Interviewer: The target is a hemerythrin domain-containing protein from Actinomycetes.

Target sequence: NWTMGAYCESYCRLVTIHHTLEDTSMYPQLRRGDARLGPVLDRLTEEHHVIHDVLERVDAALVATVAEPTLVGDLQAAVDLLTDTLLSHLSYEERELVEPLARMSARF

Starting minibinder: SIKDIDVKTLTLEELDELVDNVNPDDPEEMDDLVDLIEAFVIYNPGNIFVSIVQAKLPLKLLEKIKEVIKKEKEEKKQ

Computed backbone of the complex, before any changes:
Amino acid sequence: NWTMGAYCESYCRLVTIHHTLEDTSMYPQLRRGDARLGPVLDRLTEEHHVIHDVLERVDAALVATVAEPTLVGDLQAAVDLLTDTLLSHLSYEERELVEPLARMSARF
Amino acid sequence: SIKDIDVKTLTLEELDELVDNVNPDDPEEMDDLVDLIEAFVIYNPGNIFVSIVQAKLPLKLLEKIKEVIKKEKEEKKQ
């Protein structure tokens, strides 16, 4: 399906830029400001890797389903896993980082 | 249109509104919005809140994809 392939490519672009900025800027700044965030930031970094791996599974399942449409159930399962993984990641990130980020902004 | 937006004057709040209002059924509009987000990140490298705003976009995409897959499964049962 062309439309799903295009959206997946756009999503990968977003994830790559986002991950790079967090690794090189946001997480180092947060860690320097509050060393207690280390475990939180480590988990967030690991979750970025998991999301990337699940995205690769979605891409593979999409390709397989184009070749063999009866495999759409596998594609659905991969997309459901990506959705659950992303929602869990974003919920955790918001819960743990919004207040630290607000405190960091308020100092300036 | 999104292609006409000057990223250098765009605020995060305005970007958030664009993400909220994008039509997920329009791949060209979606691609243009991704381009805008990439440019925004380049011109605003210290704005870490962009990660929260952009995360809404993949969620919209995934929900649409799930709808398409569900429809295809139901049609094949017939």

Designer: All structures and all shifts in binding described here are predictions, not measurements.

Interviewer: The first trial is p.Leu61Val. In the binder's third helix, Leu61 rests against target Tyr7. What happens?

Designer: The design ranks far higher and becomes the parent. Val61 keeps target Tyr7 and adds Tyr11, while contacts shift elsewhere in the binder. The shorter side chain may let the helix settle closer to these aromatic rings.

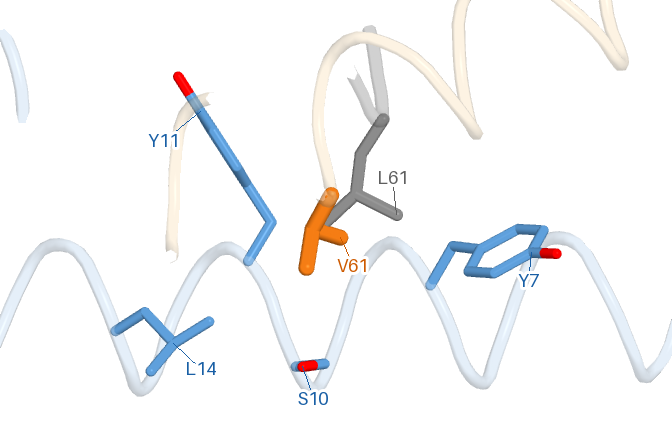
The change p.Leu61Val near target Tyr7 and Tyr11, with the old side chain gray, the new one orange and target residues blue. Each close-up shows one of several predicted models, with close polar atoms joined by dashes; the text counts only contacts that most of the models share.

Interviewer: Next come p.Val41Leu and p.Lys76Glu. Val41, in the second helix, meets target Leu21, and Lys76, in the third, grazes target Pro69 and Val72.

Designer: Together they rank much lower, so the parent stays. Leu41 only brushes target Leu21, Glu76 remains peripheral, and binder Pro45 loses its backbone hydrogen bond to target Gln29. Neither change can be blamed individually.

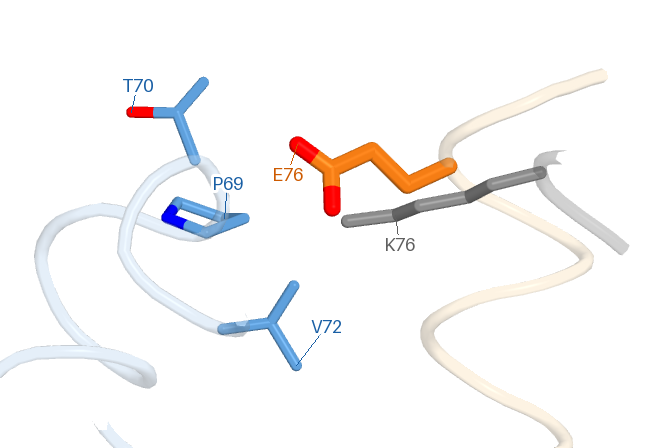
The change p.Lys76Glu beside target Pro69, Thr70 and Val72.

Interviewer: What about p.Ala55Gln, where the third helix just reaches target His18?

Designer: That ranks far worse and is dropped. Gln55 presses against target His18, while binder Asp25 and Pro45 lose hydrogen bonds to the target. In this parent, the extra bulk may displace the binder.

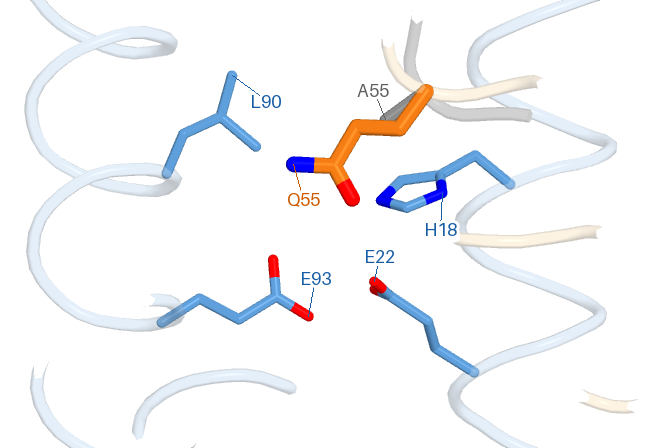
The change p.Ala55Gln among target His18, Glu22, Leu90 and Glu93.

Interviewer: In the second helix, Val34 lightly touches target Arg13, Leu14 and Ile17. How does p.Val34Ile fare?

Designer: It ranks lower. Ile34 sits more firmly on target Arg13 and Leu14, and binder Asp35 and Glu38 gain salt bridges to that arginine. However, binder Ser51 loses its hydrogen bond to target Glu22, and other contacts go too. The local gain seems to come at a cost elsewhere.

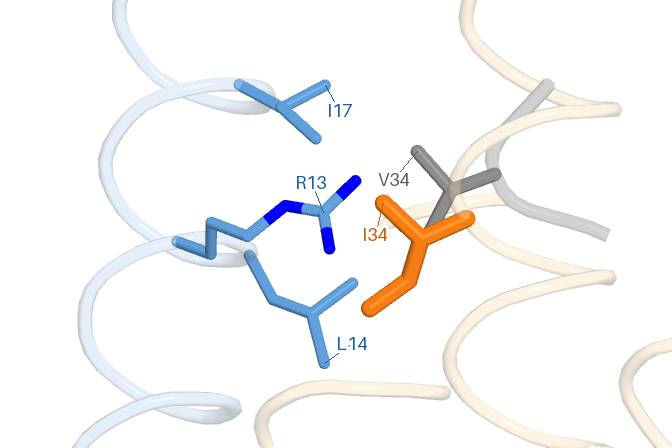
The change p.Val34Ile facing target Arg13, Leu14 and Ile17.

Interviewer: Now p.Ala55Gln is paired with p.Lys56Arg. Ala55 skims target His18, and its neighbor Lys56 has no lasting partner on the target.

Designer: The pair ranks far below the parent. Gln55 again leans on target His18 and Arg56 finds no stable contact, so the result resembles that of the glutamine alone.

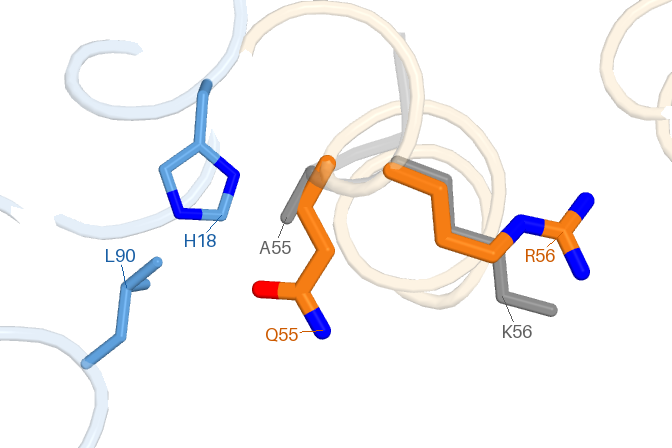
The changes p.Ala55Gln and p.Lys56Arg, with target His18 and Leu90.

Interviewer: Then p.Val41Leu with p.Pro58Glu. Val41 contacts target Leu21, and Pro58, within the third helix, lies against target Tyr11, Leu14 and Val15.

Designer: This design ranks better and is the new parent. Leu41 holds target Leu21. Glu58 keeps the proline's partners and reaches target His18, forming a hydrogen bond. Its carbon stem can cover nonpolar surface while its tip binds the histidine, and removing a proline may also steady the helix. The trial doesn't separate the two changes.

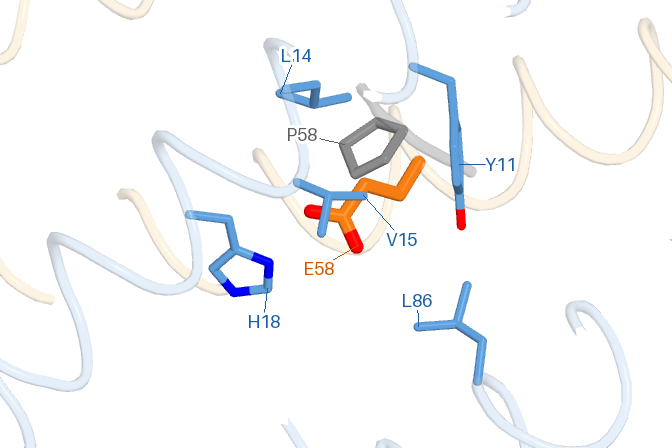
The change p.Pro58Glu among target Tyr11, Leu14, Val15 and His18.

Interviewer: From that parent, take p.Glu58Asn and p.Lys66Gln. Glu58 has the contacts you just described, and Lys66, further along the helix, lies on target Val79.

Designer: The ranking falls sharply, and neither is kept. Gln66 gains hydrogen bonds to target Gln76, Asp80 and Thr83, but the shorter Asn58 loses target Val15 and His18. That loss plausibly outweighs the new bonds.

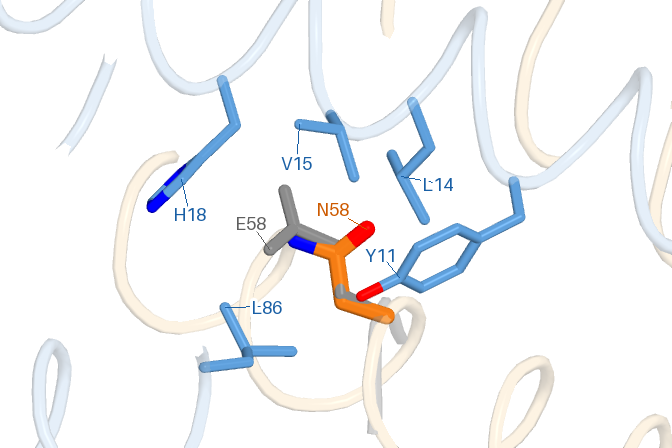
The change p.Glu58Asn, with target Tyr11, Leu14, Val15 and His18.

Interviewer: And p.Glu58Gln alone, which swaps the acid bonded to target His18 for an amide of similar length?

Designer: It ranks far lower. Gln58 touches the same target residues but lacks the hydrogen bond to His18, which binder Gln54 picks up instead. This isolates position 58 and suggests that the carboxylate itself matters, perhaps because the histidine carries some positive charge.

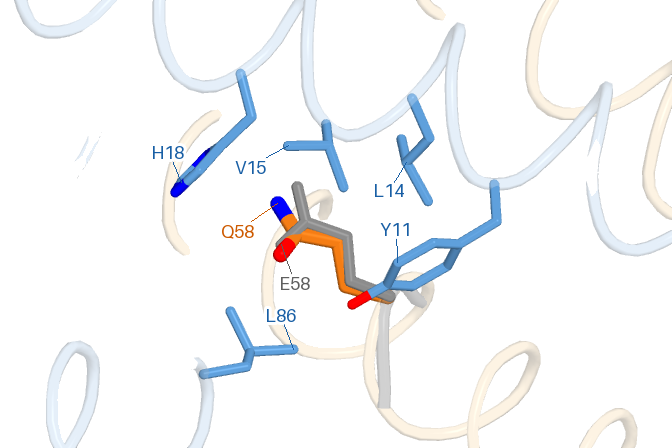
The change p.Glu58Gln, with target Tyr11, Leu14, Val15 and His18.

Interviewer: Consider p.Ile48Leu with p.Glu58Asn. Ile48, early in the third helix, nestles against target Ser25, Met26 and Met104, and Glu58 bonds to target His18.

Designer: The result ranks much worse. Leu48 trades target Ser25 for Leu101, and Asn58 again falls short of target Val15 and His18. The missing glutamate is the likelier cause, leaving the effect of Leu48 unclear.

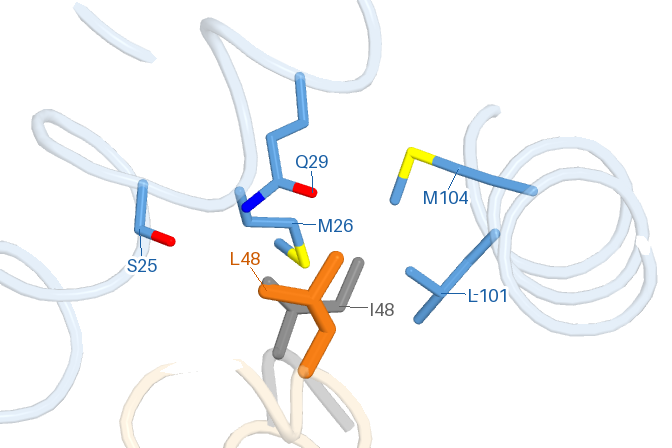
The change p.Ile48Leu near target Ser25, Met26, Leu101 and Met104.

Interviewer: What of p.Glu58Phe with p.Glu72Gln? Glu58 spans target Tyr11, Leu14, Val15 and His18, while Glu72, late in the same helix, touches target Asn1.

Designer: They rank far lower. Phe58 reaches target Leu86 but gives up His18, and Gln72 only grazes the target. Extra nonpolar surface apparently doesn't replace the glutamate's bond, although Gln72 may contribute to the drop.

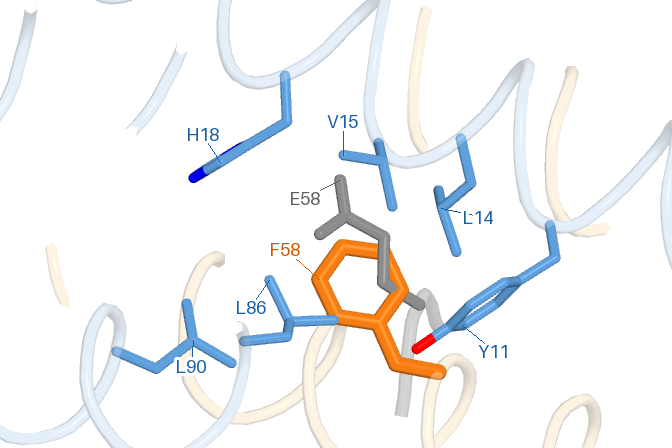
The change p.Glu58Phe among target Tyr11, Leu14, Val15, His18 and Leu86.

Interviewer: In the loop before the second helix, Asp26 brushes target Tyr7. What does p.Asp26Lys do?

Designer: The ranking is essentially unchanged, and the parent stays. Lys26 makes the same glancing contact, so charge seems to matter little there.

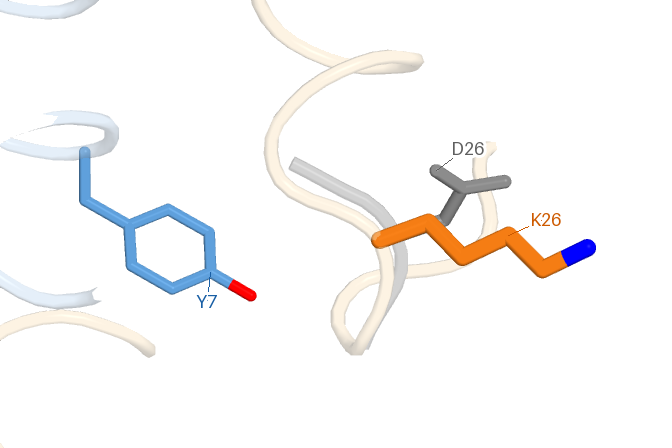
The change p.Asp26Lys beside target Tyr7.

Interviewer: Asp35, in the second helix, forms a salt bridge with target Arg13. How about p.Asp35Pro?

Designer: That ranks far worse. Pro35 hardly reaches the arginine and cannot pair with its charge. Proline also lacks the backbone hydrogen that helices use for bonding, so distortion may add to the cost.

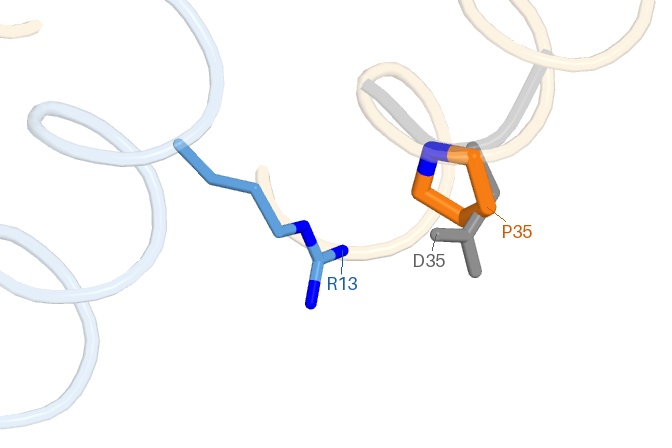
The change p.Asp35Pro opposite target Arg13.

Interviewer: Next are p.Ala55Gln and p.Lys70Gln, both in the third helix. In this parent Ala55 sits against target Leu90, and Lys70 has no consistent target contact.

Designer: The pair ranks higher, and both changes enter the parent. Gln55 lies on target Leu90, rather than on His18 as in its earlier trials, and Gln70 just reaches target Gln76. With Leu41 and Glu58 present, position 55 may have room for glutamine. These contacts don't clearly explain the gain, though, and neither change can take sole credit.

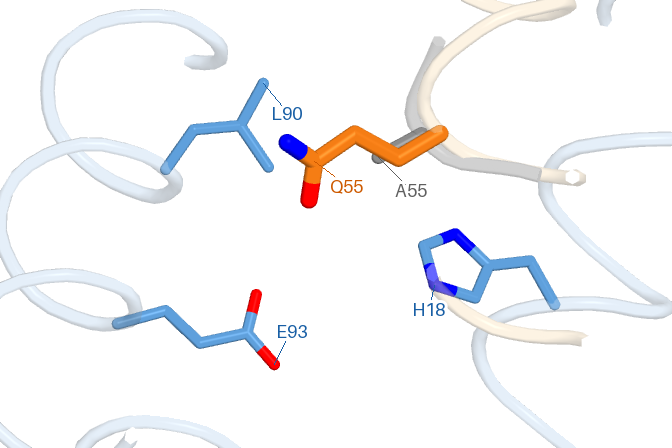
The change p.Ala55Gln, with target His18, Leu90 and Glu93.

Interviewer: Asp31, in the second helix, has a hydrogen bond to target Ser10 and a salt bridge to target Arg13. What follows from p.Asp31Leu?

Designer: It ranks worse and is set aside. Leu31 rests on target Glu9 and Ser10 but can make neither polar link. Binder Ser51 also loses its hydrogen bonds to target His18 and Glu22. This polar patch probably suits an acid better.

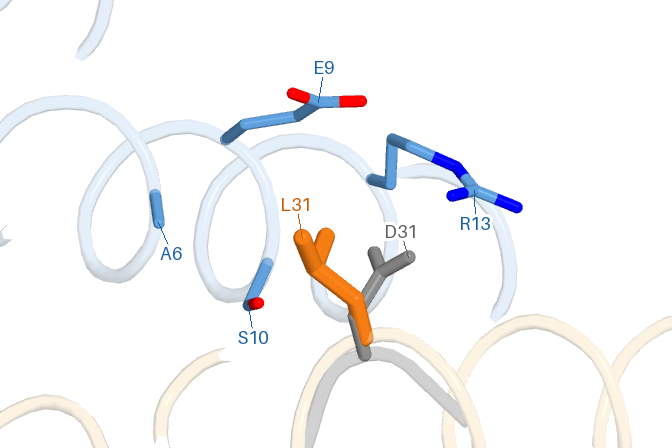
The change p.Asp31Leu near target Ala6, Glu9, Ser10 and Arg13.

Interviewer: And p.Gly46Asp, in the loop before the third helix, where the glycine skims target Gln29?

Designer: It ranks about level with the parent and isn't adopted. Asp46 has no persistent target contact, so it probably faces solvent.

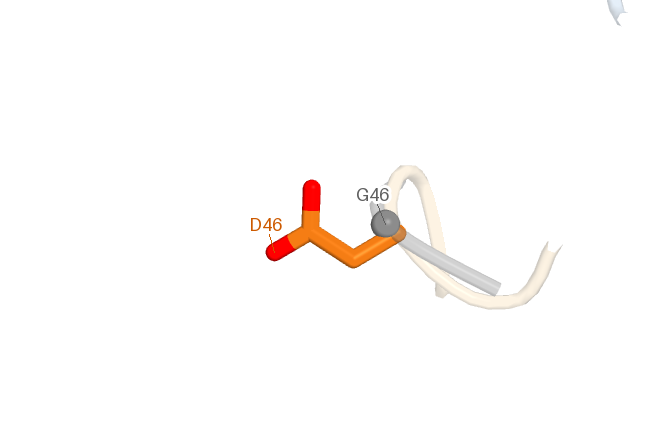
The change p.Gly46Asp, with no target residue close enough to be drawn.

Interviewer: Take p.Gln54Glu with p.Leu62Ala, both in the third helix. Gln54 covers target Leu14, Ile17 and His18, and Leu62 fits against target Tyr11, Leu82 and Thr83.

Designer: Those rank lower. Glu54 gains a hydrogen bond to target His18 but loses Ile17, and binder Ser51 loses its bonds to that histidine. Ala62 keeps only target Tyr11. A gap left by the leucine and competition for the histidine are both plausible causes.

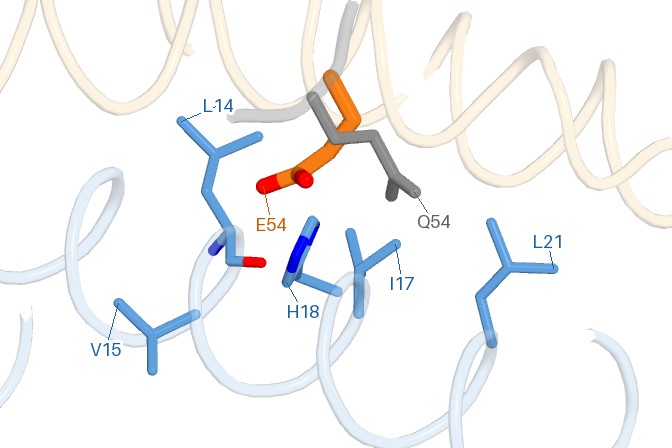
The change p.Gln54Glu among target Leu14, Ile17 and His18.

Interviewer: How do p.Ile48Pro and p.Lys76Glu fare? Ile48 meets target Ser25, Met26 and Met104, and Lys76 touches target Pro69.

Designer: The ranking hardly moves, so the parent stands. Pro48 retains both target methionines, Glu76 adds target Thr70, and the backbone of binder Gly46 bonds to target Gln29. Proline is usually easier to accommodate at the start of a helix, which may be why it is tolerated here.

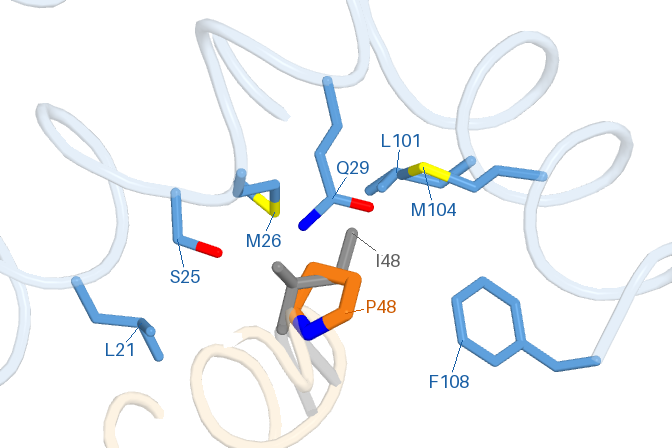
The change p.Ile48Pro near target Ser25, Met26, Gln29 and Met104.

Interviewer: Then p.Pro24Thr with p.Asp31Ile. The backbone of loop residue Pro24 bonds to target Tyr7, and Asp31 engages target Ser10 and Arg13.

Designer: This combination ranks below the parent. Thr24 preserves the backbone bond, but Ile31 makes only faint contacts. Binder Val34 also loses target Leu14, and binder Val61 loses target Tyr7. Removing the aspartate is a likely cause, though the threonine could share in it.

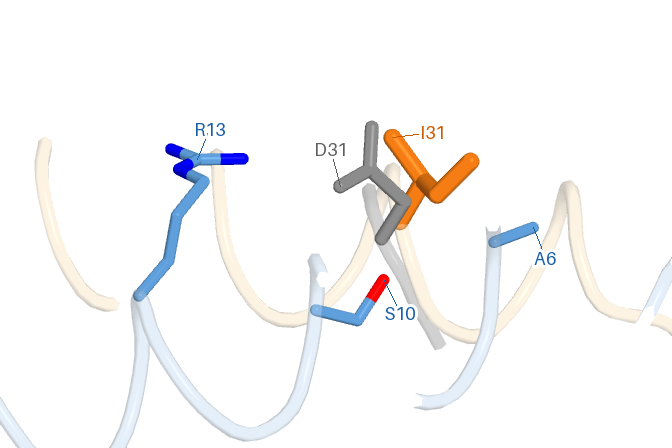
The change p.Asp31Ile, with target Ala6, Ser10 and Arg13.

Interviewer: What about p.Asp31Leu with p.Gln54Ile? Asp31 has those polar links to target Ser10 and Arg13, and Gln54 lies over target Leu14, Ile17 and His18.

Designer: They rank roughly even with the parent and aren't carried forward. Leu31 contacts target Ala6, Glu9 and Ser10, Ile54 keeps target Leu14 and His18, and binder Ser51 again loses its hydrogen bonds. Since Leu31 alone ranks lower, Ile54 seems to compensate, perhaps through nonpolar contact with target Leu14.

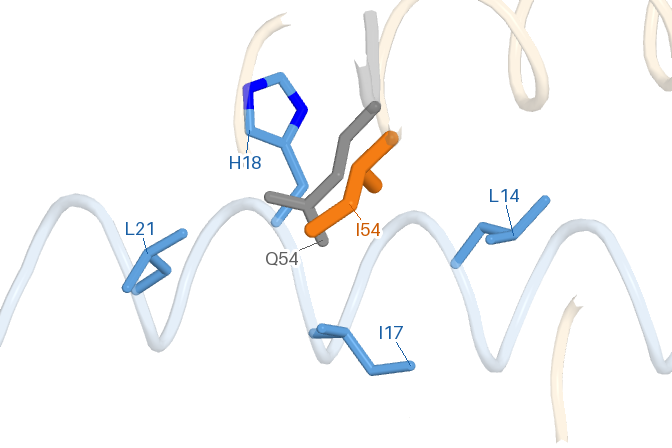
The change p.Gln54Ile among target Leu14, Ile17, His18 and Leu21.

Interviewer: Which design is best overall?

Designer: The one carrying p.Leu61Val, p.Val41Leu, p.Pro58Glu, p.Ala55Gln and p.Lys70Gln. It ranks far above the start, with a confidently predicted interface.

Final sequence: SIKDIDVKTLTLEELDELVDNVNPDDPEEMDDLVDLIEAFLIYNPGNIFVSIVQQKLELKVLEKIKEVIQKEKEEKKQ

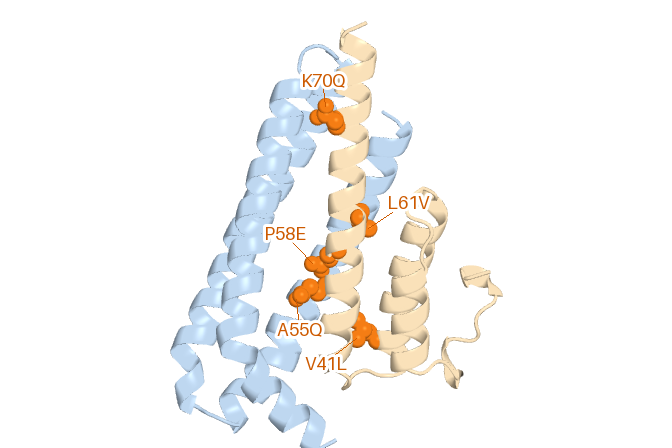
The whole final complex, with the target pale blue, the binder pale orange and side chains that differ from the start as orange spheres.

Interviewer: So what does this target want from a binder?

Designer: The predictions favor a third helix with compact valine at 61 against target Tyr7 and Tyr11, and glutamate at 58 reaching across target Leu14 and Val15 to His18. Binder Ser51 adds hydrogen bonds to target His18 and Glu22. Nonpolar residues at 48, 62, 65 and 69 cover target side chains such as Met26, Leu82 and Val79, although none of these positions is tested alone.

On the second helix, the predictions favor acids at 31 and 35, which join Glu38 around target Arg13, and valine over isoleucine at 34. Leu41 and Gln55 help or are tolerated only in certain combinations, while loop positions 26 and 46 appear permissive. They argue against replacing Glu58, even with glutamine, putting proline at 35, or exchanging Asp31 for a nonpolar residue without compensation. An added contact is not enough if it disturbs others across the interface.